Design review of a nanobody against a Lokiarchaeota ArsR family regulator

The surface this nanobody covered was a mostly helical patch on an ArsR family transcriptional regulator from Candidatus Lokiarchaeota, where charged and polar side chains lay among a few hydrophobic ones. All structures and changes in binding described here were computed, and none was checked by experiment.

Target sequence: MVDHAFYLKAVNNPIRREMLRFLNEVEKTSQEDLFEKLKANNILDKEDVFKYNIDYLIQADCVKKIEEDGNKINFKILQAGKVIEKY

Starting nanobody, 113 residues numbered sequentially rather than by an antibody scheme: QVQLQESGGGLVQPGGSLRLSCAASGTIANIKELGWYRQAPGKERELVASIYKSGRTFYAESVEGRFTISRDNVKNTLYLQMNSLKPEDTAMYYCRDFPRNSWGQGTQVTVSS

Computed backbone of the complex, before any changes:
């Protein structure tokens, strides 16, 4: 069960809010496509910053990591992540 | 699976305009995300713009305010209106149906005096 204070910190960050905004448009996206959008809009430019923030959302139950054929990593929005996208 | 074909590139002077087209072989109305990429010689391919099924759009910061992405679900065509073109916009432009990873021939845009 995710602690409420931890969840609130997870979703009240500019980088993580942008991640959630993109994921809410498509429900599921590849790691490469999500990272590329964040770079193209100058939200972040380093892979370690990307991994830290997406892992934070996974720990907060906002996002699920899915591994598919060919070791391709995808992220899927979860219900807790949908509630925040509007703000 | 929809096939996509780019057209509309050309040579234009700085400050000029071009409209790129991406013709689809089938219906695009239910495609969740369509987009334009570009690649300049010696550089990585970069996302330029996307349009979602919802009608919302995304633009790379370098083209915001100058480029407009749109879709015509009747003609099954994706467009990129490119205004106030700069030499930095010189690149091969590709359209994409996400998450498709194959790339077509593209259409060349060259901005030069």

A script chose the swaps, and each candidate was built on and compared with the incumbent, the best design up to that point.

The first candidate carried N101→Y in CDR3, where the asparagine had no lasting contact with the target. The prediction classed it as affinity-reducing. The variant could not be placed on the target with confidence, and the original contacts did not explain why.

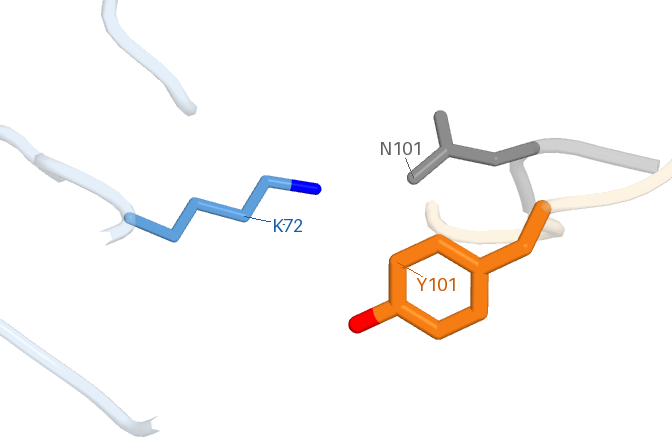
N101→Y near target K72, overlaid on the earlier pose, with the old side chain gray, the new one orange and the target's residue blue. The close-ups each come from a single predicted structure, whose polar contacts are dashed; a bond that most other predictions lack is treated as absent in the text.

R96→D reversed the charge of a CDR3 arginine that formed a salt bridge with target D33. Applied to the incumbent, it was predicted to disfavor binding. No reliable pose emerged, probably because a long cation had given way to a short acid facing another acid.

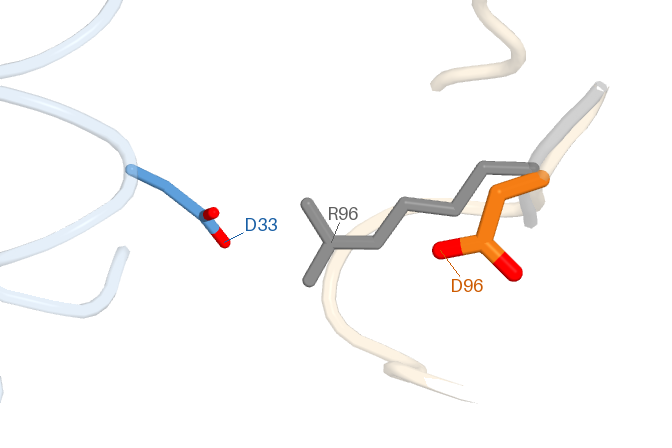
R96→D overlaid on the earlier pose, with target D33.

E33→K changed a CDR1 glutamate that rested against target V26 and paired with target K37. The swap was expected to weaken binding. The modelled complex became uncertain, plausibly because the binder now offered a positive charge to the target's lysine.

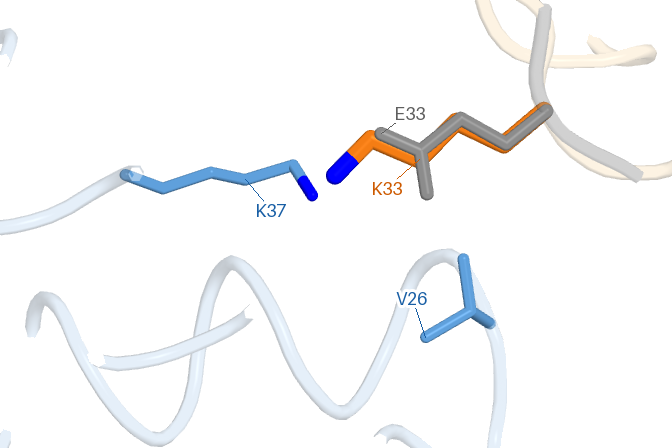
E33→K overlaid on the earlier pose, with target V26 and K37.

P99→D replaced a CDR3 proline that only grazed target D33. Its computed class was affinity-enhancing, and it became the incumbent. The aspartate made no persistent contact, so any benefit may have come indirectly, through loop conformation or overall charge.

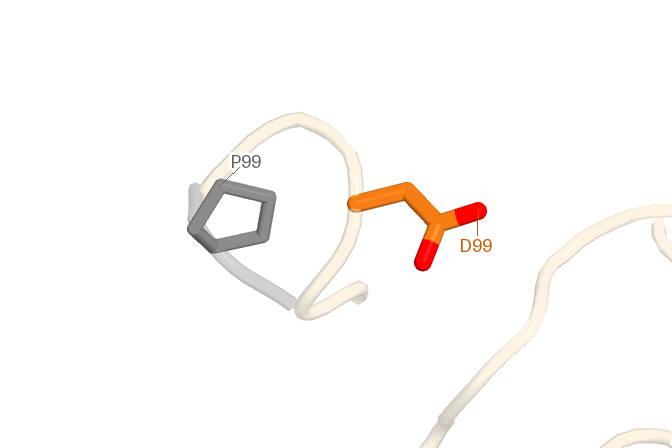
P99→D, with the old binder overlaid on the new pose.

F98→A removed the neighboring CDR3 ring, which lay against target D33. On the incumbent it was modelled as roughly binding-neutral, and it was not kept. The alanine did not engage the target, while binder Y52 gained contact with target K37 and binder E33 lost contact with target V26. The ring apparently added little, or these shifts made up for it.

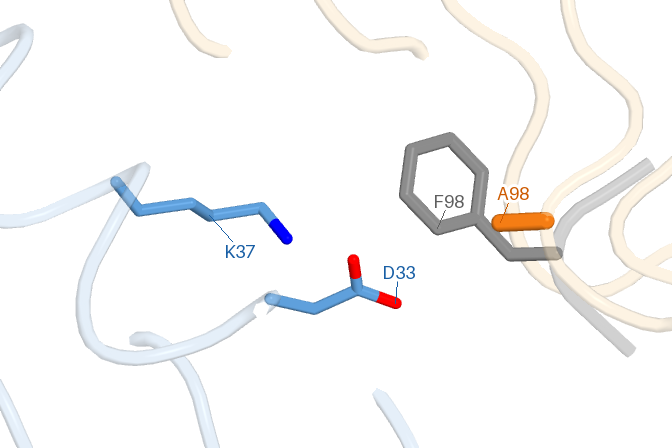
F98→A with target D33 and K37.

F58→Q altered a CDR2 phenylalanine nestled among target F22, K37, A40 and N41. It was expected to weaken binding greatly. No dependable pose was found, suggesting that a flexible, polar amide could not replace a flat hydrophobic ring in this spot.

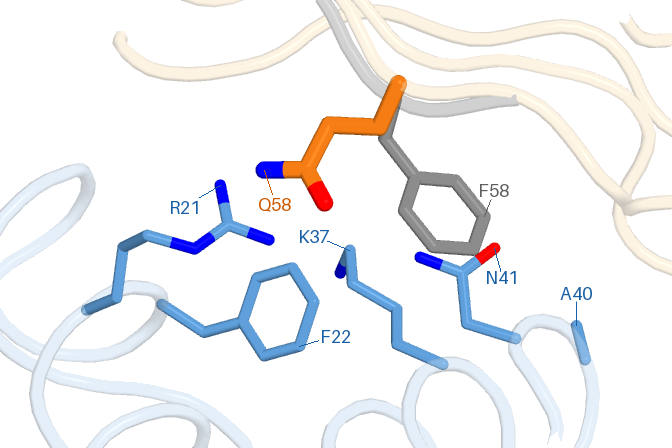
F58→Q overlaid on the earlier pose, with target F22, K37, A40 and N41.

The next candidate combined R56→K, F58→Y and R96→K. In the incumbent, R56 of CDR2 lay along target E25 and formed salt bridges with it and target E85, F58 sat among target F22, K37, A40 and N41, and R96 paired with target D33. The prediction classed the set as strongly affinity-reducing. Although each swap was chemically conservative, together they left no trustworthy pose, and this candidate could not apportion the blame.

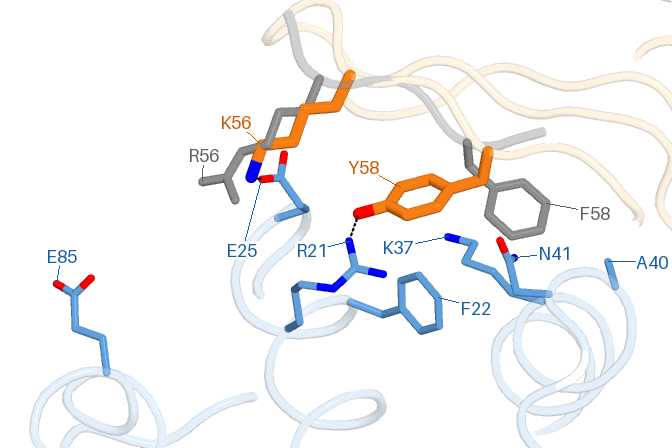
F58→Y and R56→K with target F22, E25, K37, A40, N41 and E85.

T57→A trimmed a CDR2 threonine that had no stable contact with the target. Applied to the incumbent, it was computed to favor binding, and it was carried forward with P99→D. The alanine also stayed clear of the target, but binder Y52 gained packing against target K37. The loop may have settled differently, though that contact had also appeared with F98→A without a net gain.

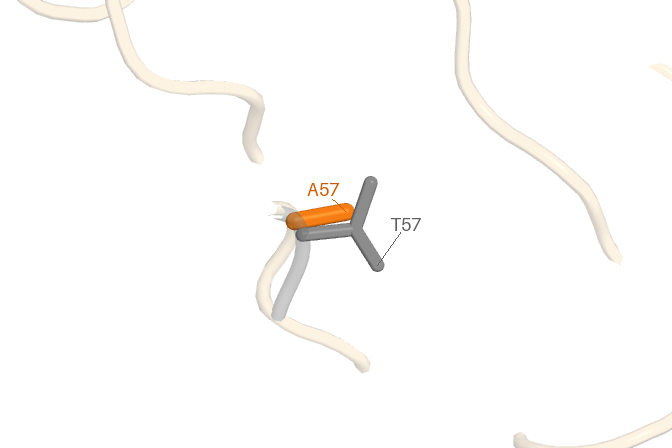
T57→A, with no target residue near enough to be drawn.

R96→Y put an aromatic ring in place of the arginine paired with target D33. It was expected to weaken binding severely. The binder's placement became unreliable, as it had with aspartate here, which suggested that losing the arginine was costly even without adding a repelling charge.

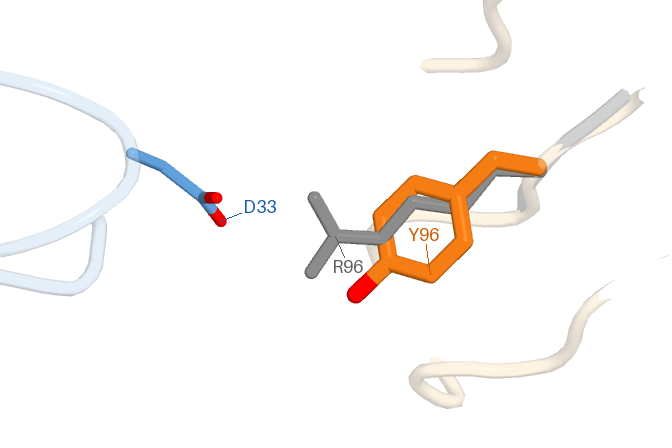
R96→Y overlaid on the earlier pose, with target D33.

Y52→H, S54→F and F58→L came together in CDR2. Y52 had leaned on target E25, V26 and K37, S54 had hydrogen-bonded to target E25, and F58 had touched target F22, K37, A40 and N41. The computed class was strongly affinity-reducing, and no convincing complex formed. Shrinking the packing residues and losing the serine hydroxyl could each have contributed.

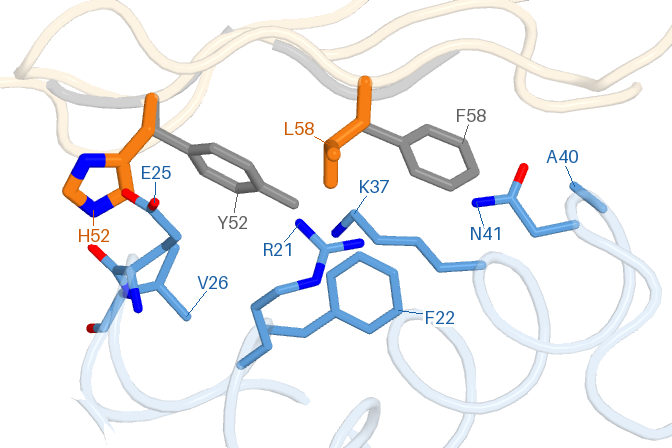
F58→L and Y52→H overlaid on the earlier pose, with target F22, E25, V26, K37, A40 and N41.

Y52→K exchanged the ring lying on target E25, V26 and K37 for a flexible cation. On the incumbent it was predicted to disfavor binding heavily, and it gave no credible pose. Lysine might have paired with target E25, but it probably covered the valine poorly and brought a like charge toward target K37.

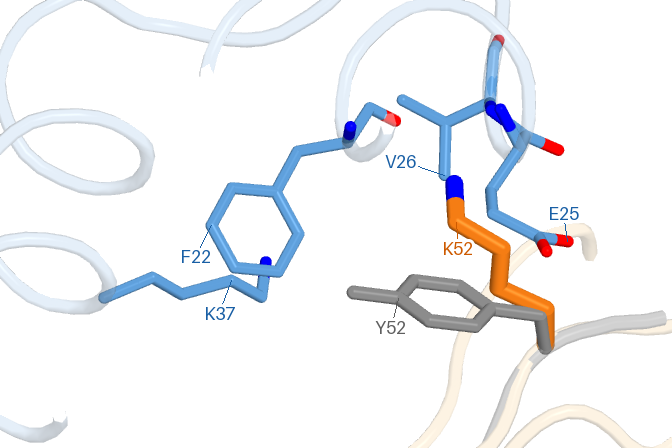
Y52→K overlaid on the earlier pose, with target F22, E25, V26 and K37.

Another candidate joined A29→S in CDR1, Y52→F in CDR2 and R100→S in CDR3. Of the old residues, only Y52 touched the target consistently, at E25, V26 and K37. The set was expected to improve binding, and all three swaps entered the incumbent. F52 kept the tyrosine's contacts and added target F22, neither serine made a lasting contact, and binder R56 now lay near the like charge of target R21. A ring without a hydroxyl may have suited the hydrophobic patch better, but no swap was tested alone, so none could take the credit.

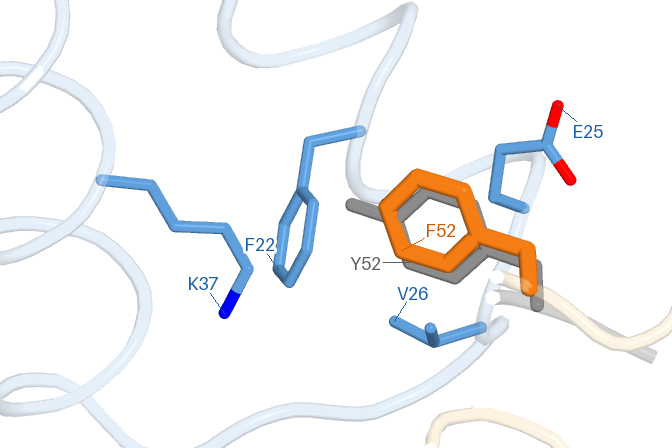
Y52→F with target F22, E25, V26 and K37.

F52→W, S54→E and F98→I were then tried together. F52 had covered target F22, E25, V26 and K37, S54 had hydrogen-bonded to target E25, and F98 had rested on target D33. The prediction classed the candidate as strongly affinity-reducing. Its pose was unresolved. An acid beside target E25 and an oversized indole were both plausible causes, and the isoleucine could not be excluded.

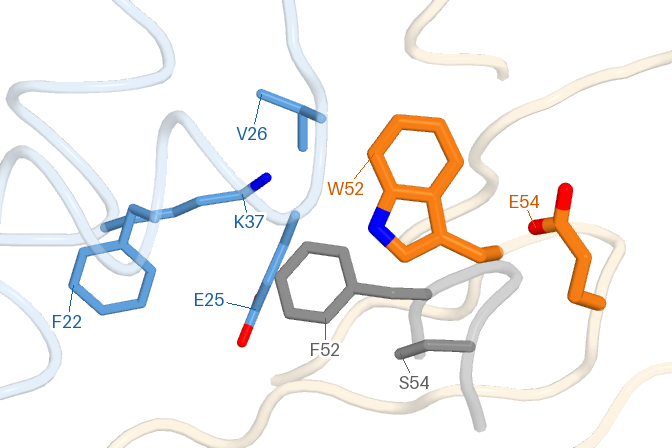
F52→W and S54→E with target F22, E25, V26 and K37.

F58→Y by itself added a hydroxyl to a ring that now touched target K37, A40 and N41. Applied to the incumbent, it was modelled to disfavor binding. The tyrosine hydrogen-bonded to target E18 and stayed against target K37 and N41, but lost A40. Binder Y59 also gained a backbone hydrogen bond to target N41, and binder F98 reached target K37. These additions perhaps failed to repay the cost of shifting the ring or partly burying its hydroxyl.

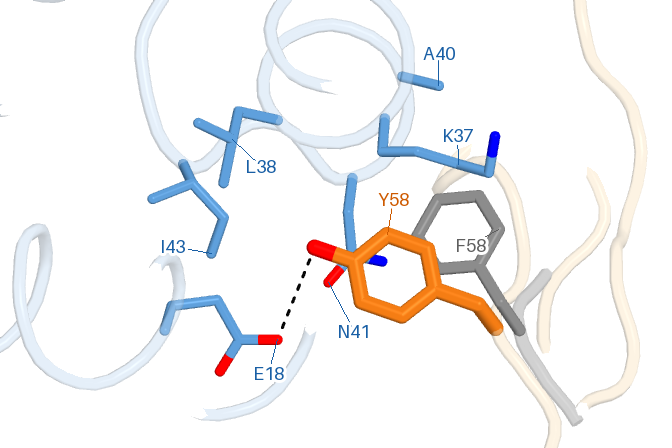
F58→Y with target E18, K37, A40 and N41.

E33→M replaced the glutamate paired with target K37 by an uncharged side chain of similar length. It was expected to weaken binding sharply, and the binder found no well-defined placement. Taken with the lysine result, this implied that the position needed its negative charge.

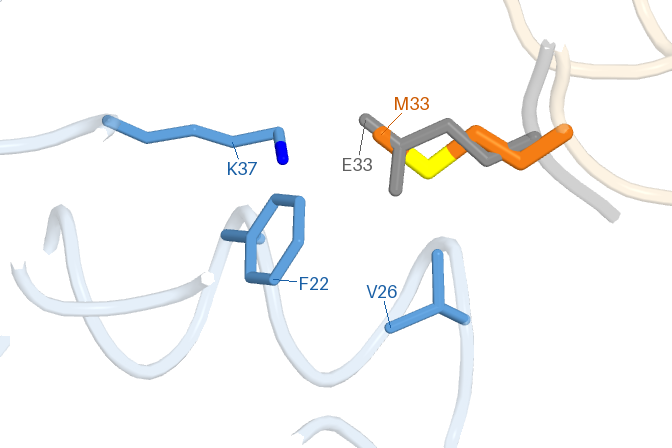
E33→M overlaid on the earlier pose, with target F22, V26 and K37.

R96→K alone changed the kind of cation offered to target D33, the arginine's salt-bridge partner. Its computed class was strongly affinity-reducing. The salt bridge survived, and binder L47 and A60 gained contact with target A40, but the binder's framework residue Y37 lost both its hydrogen bond and its packing with target E36. Arginine's reach and broad guanidinium group may have held the binder in a position that lysine could not maintain.

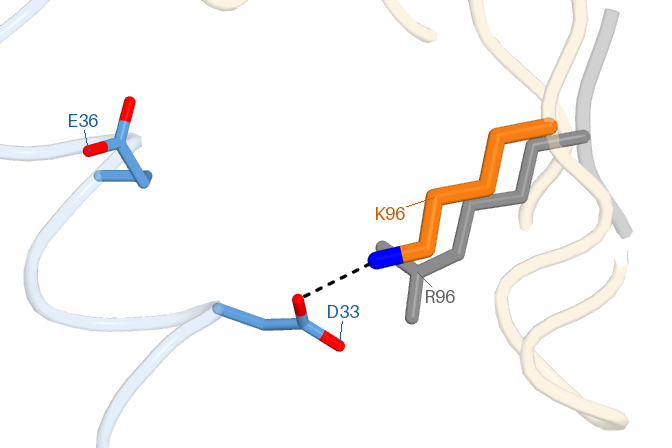
R96→K with target D33 and E36.

F52→Y, F58→S and R96→K together altered the ring on target F22, E25, V26 and K37, the ring on target K37, A40 and N41, and the partner of target D33. On the incumbent they were predicted to disfavor binding heavily. No secure pose was obtained. R96→K had been very costly alone, and removing the ring at 58 likely added to the damage.

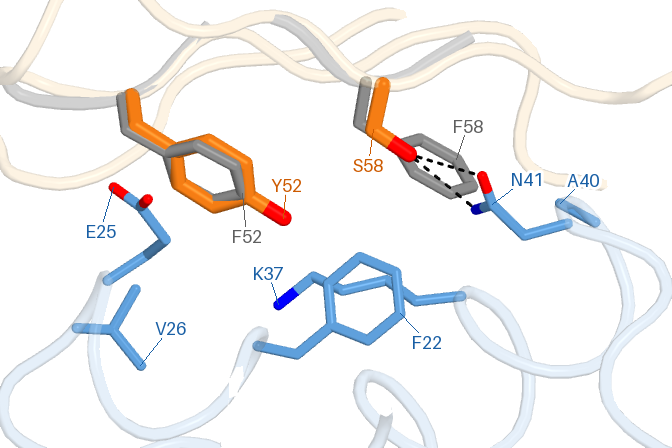
F52→Y and F58→S with target F22, E25, V26, K37, A40 and N41.

Y59→L changed a CDR2 tyrosine that merely brushed target N41. It was expected to weaken binding. The leucine brushed the same residue, so the contacts offered no explanation, although the tyrosine may have supported the binder's own structure.

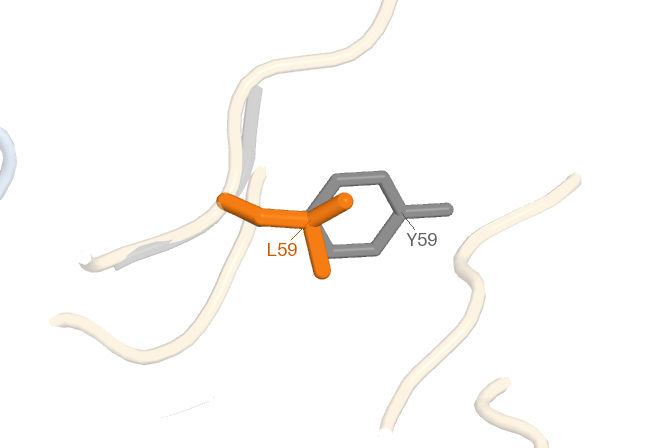
Y59→L, with no target residue near enough to be drawn.

S54→R placed a long cation where serine had hydrogen-bonded to target E25. The prediction classed it as about affinity-neutral, and the incumbent stayed. The arginine formed a salt bridge with target E25 and a hydrogen bond to the backbone of target N24, gains possibly offset by the cost of ordering and desolvating it.

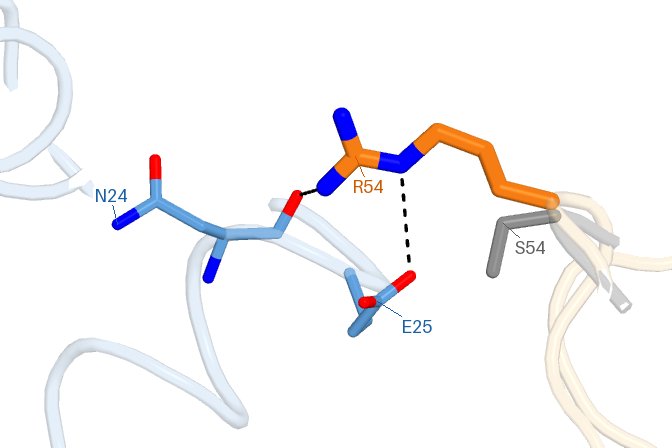
S54→R with target N24 and E25.

The best design overall carried A29→S, Y52→F, T57→A, P99→D and R100→S. It had a confidently modelled interface and was predicted to bind far better than the starting nanobody.

Final sequence: QVQLQESGGGLVQPGGSLRLSCAASGTISNIKELGWYRQAPGKERELVASIFKSGRAFYAESVEGRFTISRDNVKNTLYLQMNSLKPEDTAMYYCRDFDSNSWGQGTQVTVSS

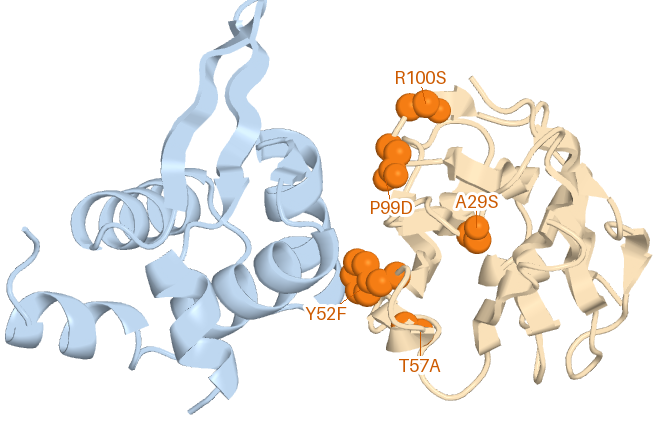
The final complex, with the target pale blue, the binder pale orange and the side chains that differ from the start as orange spheres.

For this target, the predictions favored phenylalanines at binder positions 52 and 58, the first over target F22, E25, V26 and K37 and the second against target K37, A40 and N41. Around these rings they favored a glutamate at 33 for target K37 and specifically an arginine at 96 for target D33. Binder S54 and R56 engaged target E25, with arginine also tolerated at 54, while the ring at 98 seemed dispensable. Framework residues Y37, L47 and E61 completed the modelled interface at target E36, K37, A40 and N42, but were never varied. Most retained swaps lay outside direct contact, so nearby loop positions offered room for predicted gains, though N101→Y and Y59→L showed they could also carry a cost. The predictions argued against losing the acid at 33, replacing the arginine at 96 even with lysine, putting lysine at 52 or making position 58 more polar, and extra modelled contacts alone did not mark a better binder.